# Shaping a nanobody against a Maribacter chorismate mutase

The starting design is a nanobody (VHH) that rests its CDR loops against a helical face of the target, chorismate mutase from Maribacter. All structures and outcomes here are computed, reflecting a model's assessment of the interface rather than any measurement.

Target sequence: MQTEAVYSSDLTFNLEIWKRELKFHLSELDMFQKKLEEIAGREDNGQSSLDLENFQNRILIERDAIGKLLHRCRAKLGNLHSADHYKNIDGQVQYEKRPLYDDLKHYIKLHYDFKEDIMEFFLKWL

Starting nanobody: QVQLVESGGGLVQAGGSLRLSCAASGSISSLAEMGWYRQAPGKQRELVAAITGDGRTIYADSVKGRFTLSRDNAKNTVYLQMNSLKPEDTAVYYCNVDYAEEYWGQGTQVTVSS

Residues are numbered sequentially along each chain, not by an antibody scheme. In CDR1, binder Leu31 lies against target Arg63, while binder Glu33 hydrogen-bonds to target His71 and forms a salt bridge with target Arg74. In CDR2, binder Asp54 sits near the like charge of target Asp64, binder Arg56 touches target Lys68, and binder Ile58 covers target His71, Arg74 and Ala75.

In CDR3, binder Asn96 hydrogen-bonds to target Arg74, and binder Asp98 pairs with target Lys19, Lys23 and Arg74. Binder Tyr99 leans on target Leu26 and hydrogen-bonds to target Arg63, while binder Ala100 meets target Ser27.

Each candidate is made from, and compared with, the best design so far.

## 1. D98Y + Y99M

What does D98Y + Y99M do to the starting design?

Predicted binding is weaker, so the starting design stays. Binder position 98 loses the charge that pairs with target Lys19, Lys23 and Arg74, and methionine lacks the hydroxyl and ring of binder Tyr99. Either loss could matter, and the candidate's own contacts are uncertain.

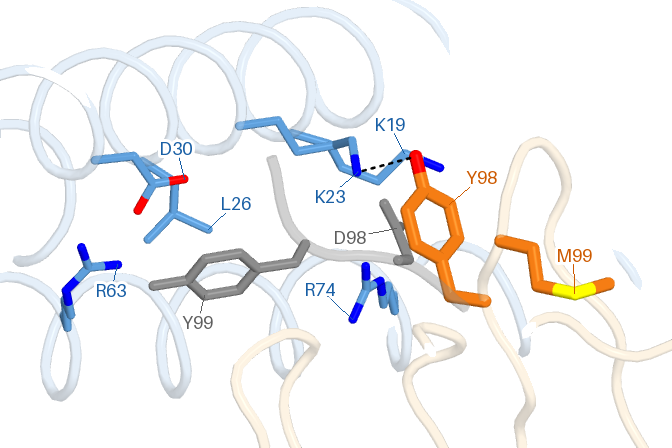
D98Y + Y99M near target Lys19, Lys23, Leu26 and Arg74, with old side chains gray, new ones orange and target residues blue. Only one of the repeated predictions is pictured each time, with dashes for its possible hydrogen bonds; the discussion ignores those that don't recur across predictions.

## 2. E33M + Y99R

How does E33M + Y99R fare?

This pair lowers predicted affinity and is dropped. Methionine cannot reproduce the salt bridge from binder Glu33 to target Arg74, and binder Arg99 would bring positive charge toward target Arg63. A poorer charge match is plausible, though no reliable structure confirms it.

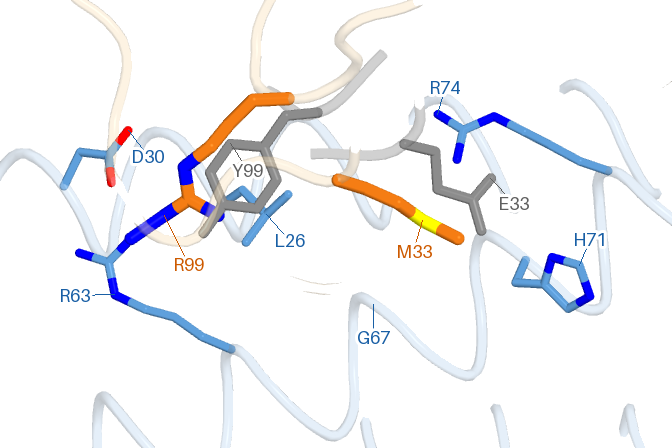
E33M + Y99R beside target Leu26, Arg63, His71 and Arg74.

## 3. E33I + R56K

What follows from E33I + R56K?

The candidate is predicted to bind more weakly and is set aside. Its placement is unresolved, but binder Ile33 has no polar group to offer target His71 or Arg74. Lysine keeps the charge at binder position 56 and looks the milder change, although the effects are not separated.

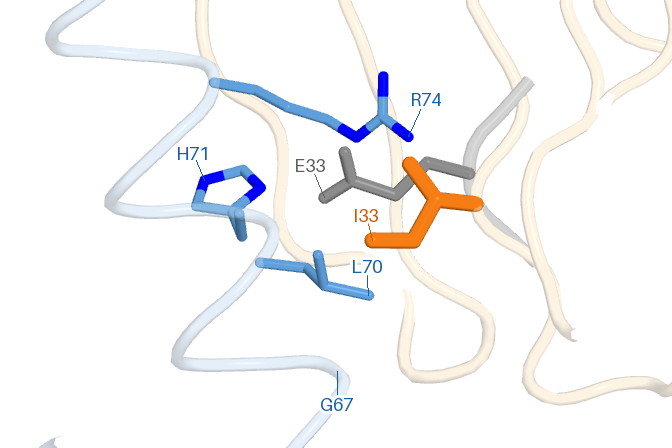
E33I among target Gly67, Leu70, His71 and Arg74.

## 4. I58W + Y99R

Where does I58W + Y99R leave predicted affinity?

Predicted affinity is lower, and the starting design remains. Tryptophan may fit poorly where binder Ile58 meets target His71, Arg74 and Ala75, while binder Arg99 may be repelled by target Arg63. Both ideas rest on the starting contacts, since the new ones are unclear.

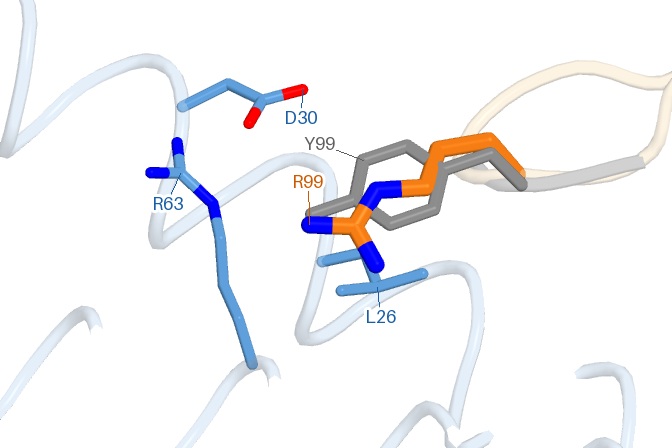
Y99R laid onto the earlier design's pose, near target Leu26, Asp30 and Arg63.

## 5. L31F + I58N

How does L31F + I58N compare?

Predicted binding is about the same, so neither substitution is adopted. The binder gains a ring where it touched target Arg63 and a polar amide where it covered target His71, Arg74 and Ala75. With no dependable arrangement, the contacts do not explain why so little changes.

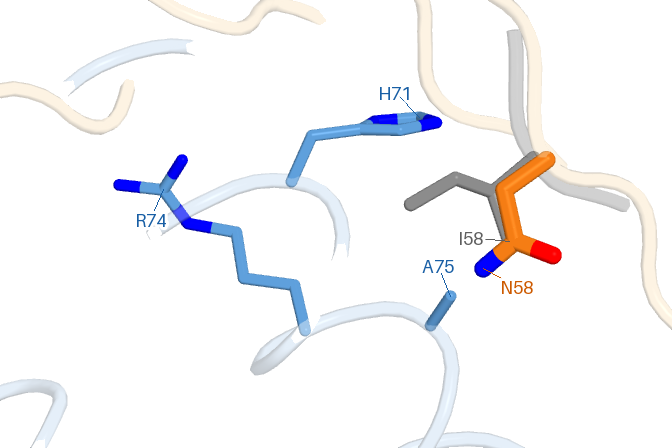
I58N next to target His71, Arg74 and Ala75.

## 6. L31I + D98E

What is the effect of L31I + D98E?

Predicted binding is stronger, making this the best design so far. Binder Glu98 keeps the salt bridges to target Lys19, Lys23 and Arg74, and its longer side chain also lies along Lys23. Binder Ile31 touches target Leu26 as well as Arg63.

Nearby, binder Tyr99 now meets target Asp30, and binder Glu102 pairs with target Lys23. Extra reach with the same charge may suit this basic patch, but the substitutions share the credit.

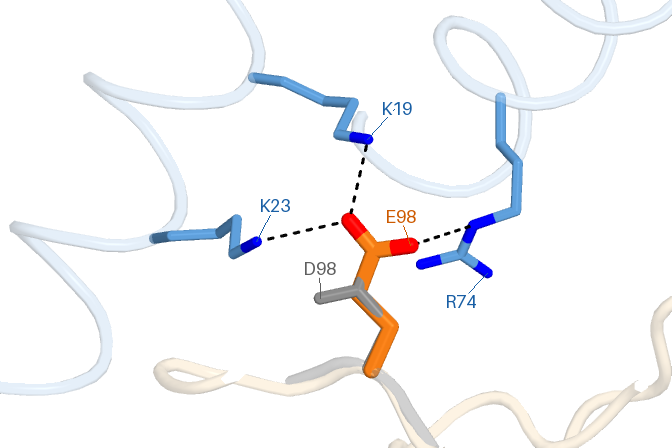
D98E with target Lys19, Lys23 and Arg74.

## 7. I31Q + E33M

With binder Ile31 and Glu98 carried forward, what does I31Q + E33M do?

Predicted affinity falls sharply, and the pair is discarded. Glutamine puts a polar group where binder Ile31 contacts target Leu26 and Arg63, and methionine removes the acid facing target His71 and Arg74. Both could contribute, though how this candidate sits is unknown.

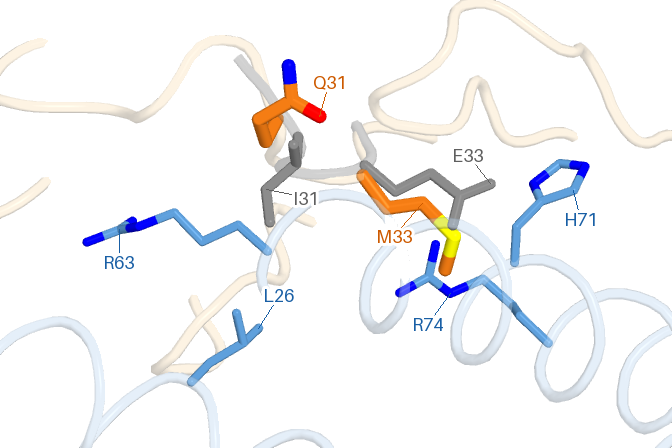
I31Q + E33M overlaid on the earlier design's pose, with target Leu26, Arg63, His71 and Arg74.

## 8. I31L + R56K

How does the design respond to I31L + R56K?

Binding is predicted to weaken, so nothing is kept. Returning to leucine may forfeit the contact between binder Ile31 and target Leu26, while binder Lys56 leaves a positive charge by target Lys68. The geometry is too uncertain to assign the loss to either.

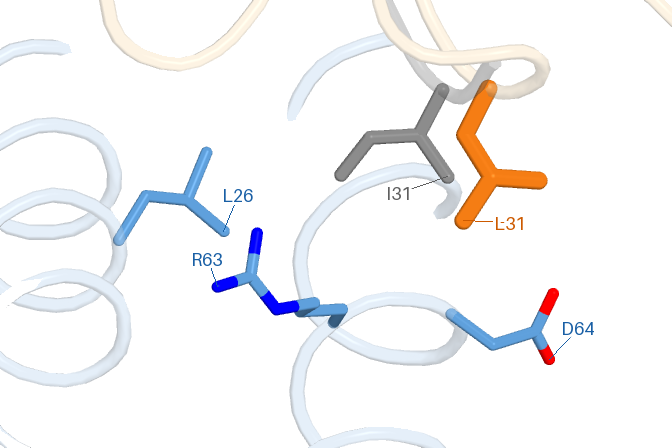
I31L near target Leu26, Arg63 and Asp64.

## 9. E33Y + Y99F

What comes of E33Y + Y99F?

Much weaker predicted binding rules this candidate out. Tyrosine replaces the binder acid paired with target Arg74 with a bulky neutral ring. Phenylalanine lacks the hydroxyl of binder Tyr99, which now hydrogen-bonds to target Asp30. Lost polar interactions are a likely cause, inferred without a trustworthy new structure.

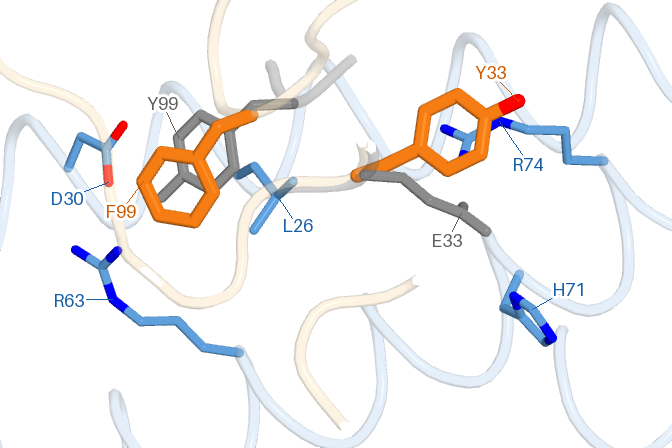
E33Y + Y99F placed on the earlier design's pose, beside target Leu26, Asp30, His71 and Arg74.

## 10. I58N + A100G

How does I58N + A100G turn out?

Predicted affinity is far lower, and the best design so far stands. Glycine removes the methyl of binder Ala100, which lies against target Leu26 and Ser27, and may loosen the loop. Binder Asn58 offers less nonpolar surface. The new contacts are unresolved, and I58N appeared in a neutral pair earlier, so it cannot simply take the blame.

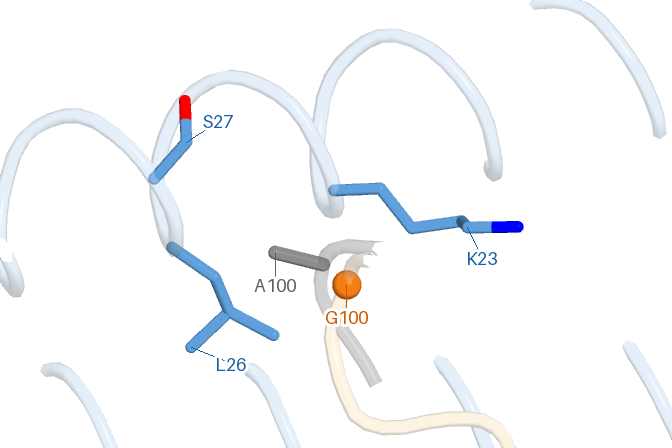
A100G superimposed on the earlier design's pose, with target Lys23, Leu26 and Ser27.

## 11. Y99W

What does Y99W do alone?

It weakens predicted binding, so binder Tyr99 stays. Tyrosine combines a ring against target Leu26 with a hydrogen bond to target Asp30. The larger indole places its donor differently and may serve that combination less well, although its position here is uncertain.

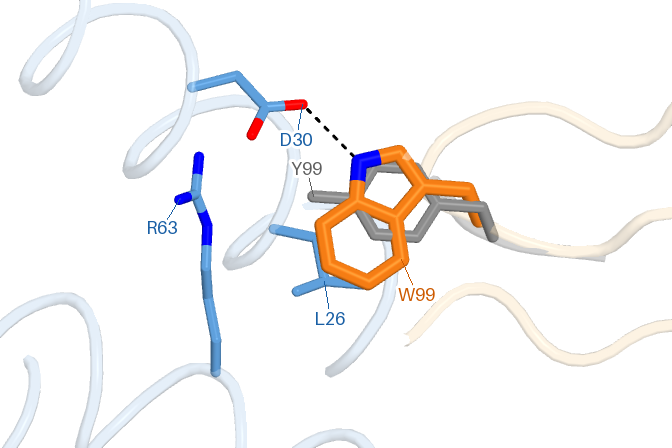
Y99W beside target Leu26, Asp30 and Arg63.

## 12. E98Q + A100D

What happens with E98Q + A100D?

The pair brings a large drop in predicted affinity and is rejected. Binder Gln98 resembles glutamate in shape but cannot form salt bridges with target Lys19, Lys23 and Arg74. Binder Asp100 would put charge near target Leu26 and perhaps Asp30. No clear placement emerges, but moving the acid along the loop apparently does not replace its role.

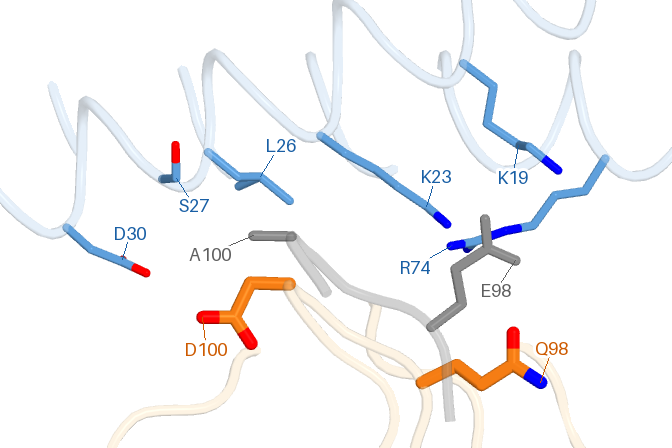
E98Q + A100D with target Lys19, Lys23, Leu26, Ser27, Asp30 and Arg74.

## 13. T52S + R56S

How does T52S + R56S perform?

Predicted affinity is higher, and both serines are carried forward. Binder Ser56 contacts target His71, whereas arginine lay against target Lys68. Binder Ser52, like the threonine before it, only grazes target His71.

Binder Leu47 gains contact with target Arg74, while binder Ile31 and Glu46 part from target Arg63 and His81, respectively. Removing a positive charge beside target Lys68 may help, but neither substitution is tested alone.

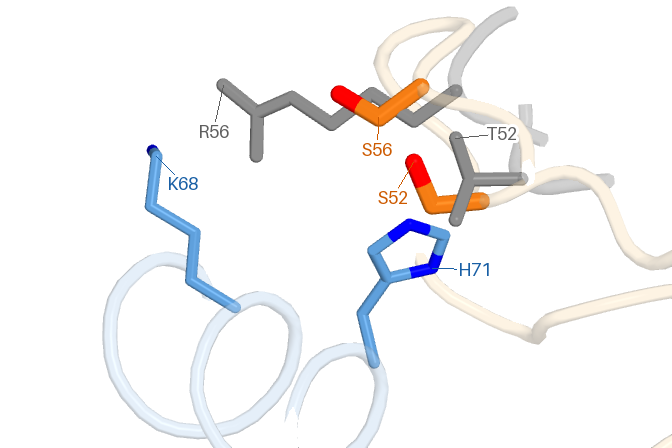
T52S + R56S near target Lys68 and His71.

## 14. I58A + Y99K

What does I58A + Y99K make of this design?

Predicted binding becomes much weaker, and neither change is retained. Judging only from the earlier structure, binder Ala58 would cover less of target His71, Arg74 and Ala75. Binder Lys99 could in principle pair with target Asp30, but it gives up the ring against target Leu26.

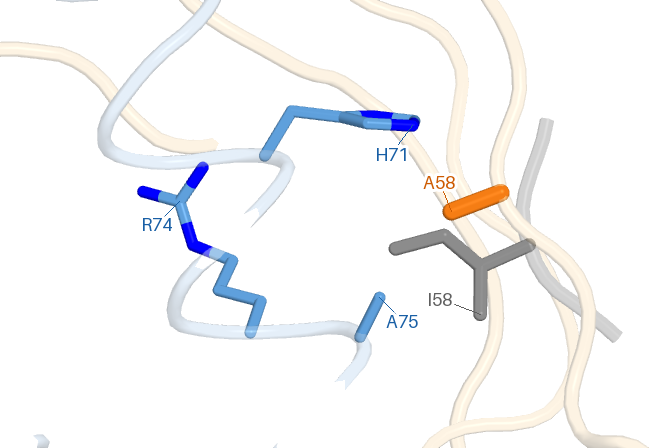
I58A facing target His71, Arg74 and Ala75.

## 15. Y99W

With binder Ser52 and Ser56 present, how does Y99W fare?

Once again predicted affinity is lower, and tyrosine is kept. Binder Trp99 touches target Leu26 and Arg63 and still hydrogen-bonds to target Asp30, but no longer packs against it. Binder Ile31 shifts from target Leu26 to Arg63, and binder Asn96 gains a hydrogen bond to target Arg74. The bigger ring seems to rearrange the local fit at a cost the new contacts do not repay.

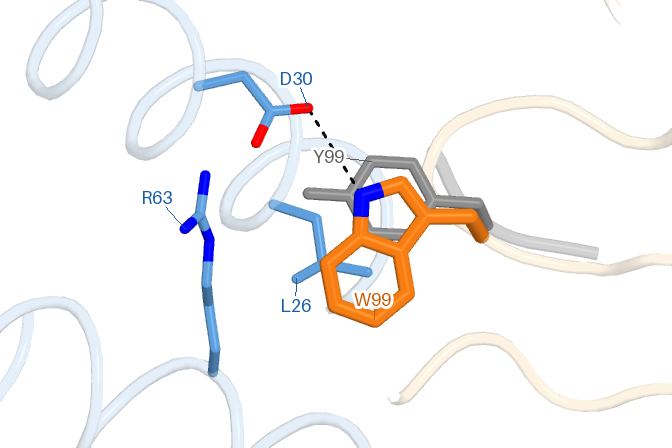
Y99W among target Leu26, Asp30 and Arg63.

## 16. I58N + E98D

What results from I58N + E98D?

This candidate is predicted to bind far more weakly and goes no further. Binder Asp98 keeps its charge but has less reach toward target Lys19, Lys23 and Arg74, while binder Asn58 replaces a hydrophobic contact residue. Aspartate made those salt bridges in the starting design, so without a reliable structure the size of the loss is not fully explained.

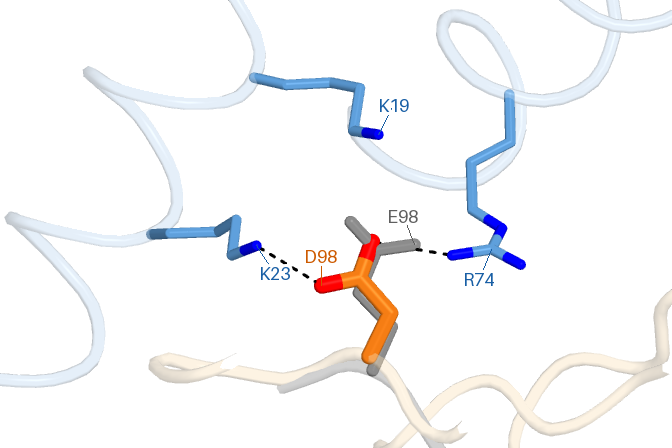
E98D alongside target Lys19, Lys23 and Arg74.

## 17. I58Y

What is the effect of I58Y alone?

It strengthens predicted binding and joins the best design so far. Where isoleucine covered target His71, Arg74 and Ala75, binder Tyr58 extends along the helix over target Ala75 and Gly78, hydrogen-bonding to the backbone and side chain of target Asn79. Those small alanine and glycine residues probably leave room for a flat ring with a polar tip. Binder Ile31 also regains target Arg63, and binder Asn96 hydrogen-bonds to target Arg74.

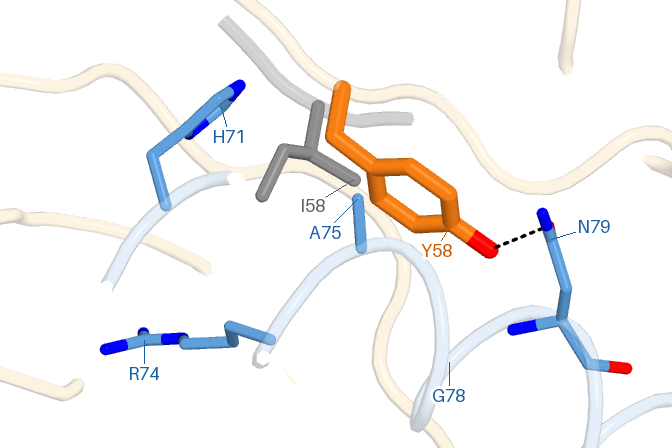
I58Y with target His71, Arg74, Ala75, Gly78 and Asn79.

## 18. E33D + A50L

How does E33D + A50L compare?

Predicted affinity rises, and both substitutions are kept. Binder Asp33 preserves the hydrogen bond to target His71 and the salt bridge to target Arg74. Binder Leu50 rests against that arginine, which alanine scarcely reached. The shorter acid may make room for leucine, though their contributions are not separated.

Binder Tyr37 gains a hydrogen bond to target Arg74, and binder Tyr58 settles against target Asn79. Binder Asp54 trades its closeness to target Asp64 for contact with target Lys68, while binder Ser56 leaves target His71.

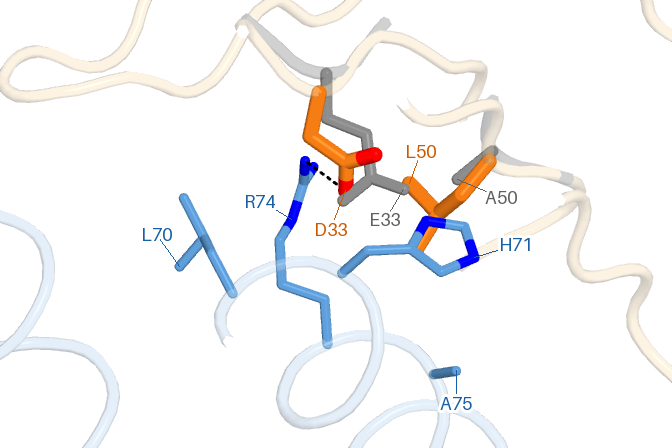
E33D + A50L beside target Leu70, His71, Arg74 and Ala75.

## What this target wants from a binder

Candidate 18 is the best overall, carrying L31I + E33D + A50L + T52S + R56S + I58Y + D98E. Its predicted binding is far stronger than the starting design's, and its interface is modelled with confidence.

Final nanobody: QVQLVESGGGLVQAGGSLRLSCAASGSISSIADMGWYRQAPGKQRELVALISGDGSTYYADSVKGRFTLSRDNAKNTVYLQMNSLKPEDTAVYYCNVEYAEEYWGQGTQVTVSS

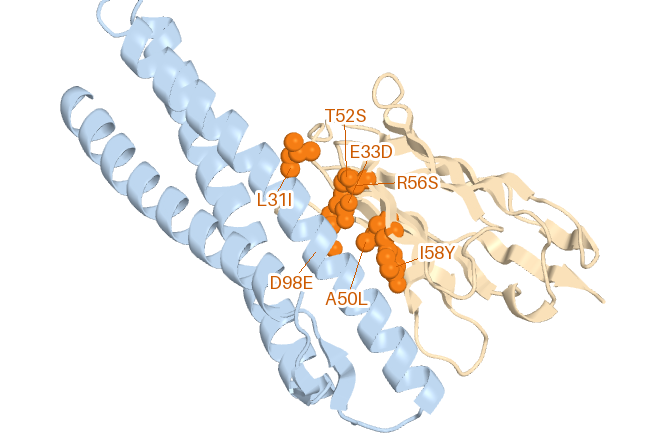
The whole final complex, with the target pale blue, the binder pale orange and side chains that differ from the start as orange spheres.

The predictions favor acids at binder positions 33 and 98, facing the target's basic residues. In the best design, binder Asp33 engages target His71 and Arg74, and binder Glu98 reaches target Lys19, Lys23 and Arg74. Target Arg74 is the hub, also met by binder Tyr37, Leu50 and Asn96, while binder Glu102 adds a salt bridge to target Lys23.

Around this center, the predictions favor tyrosine at binder positions 58 and 99, the only preferences tested by single substitutions. Each combines ring packing with hydrogen bonding, the former at target Ala75 and Asn79, the latter at target Leu26, Asp30 and Arg63. Paired substitutions also support isoleucine at binder position 31, leucine at 50, serines at 52 and 56, and alanine at 100.

On the binder, the predictions argue against tryptophan at 99. With less certainty about individual causes, they also argue against neutralizing either central acid, placing positive charge at 99, shrinking 58, or putting glycine or aspartate at 100.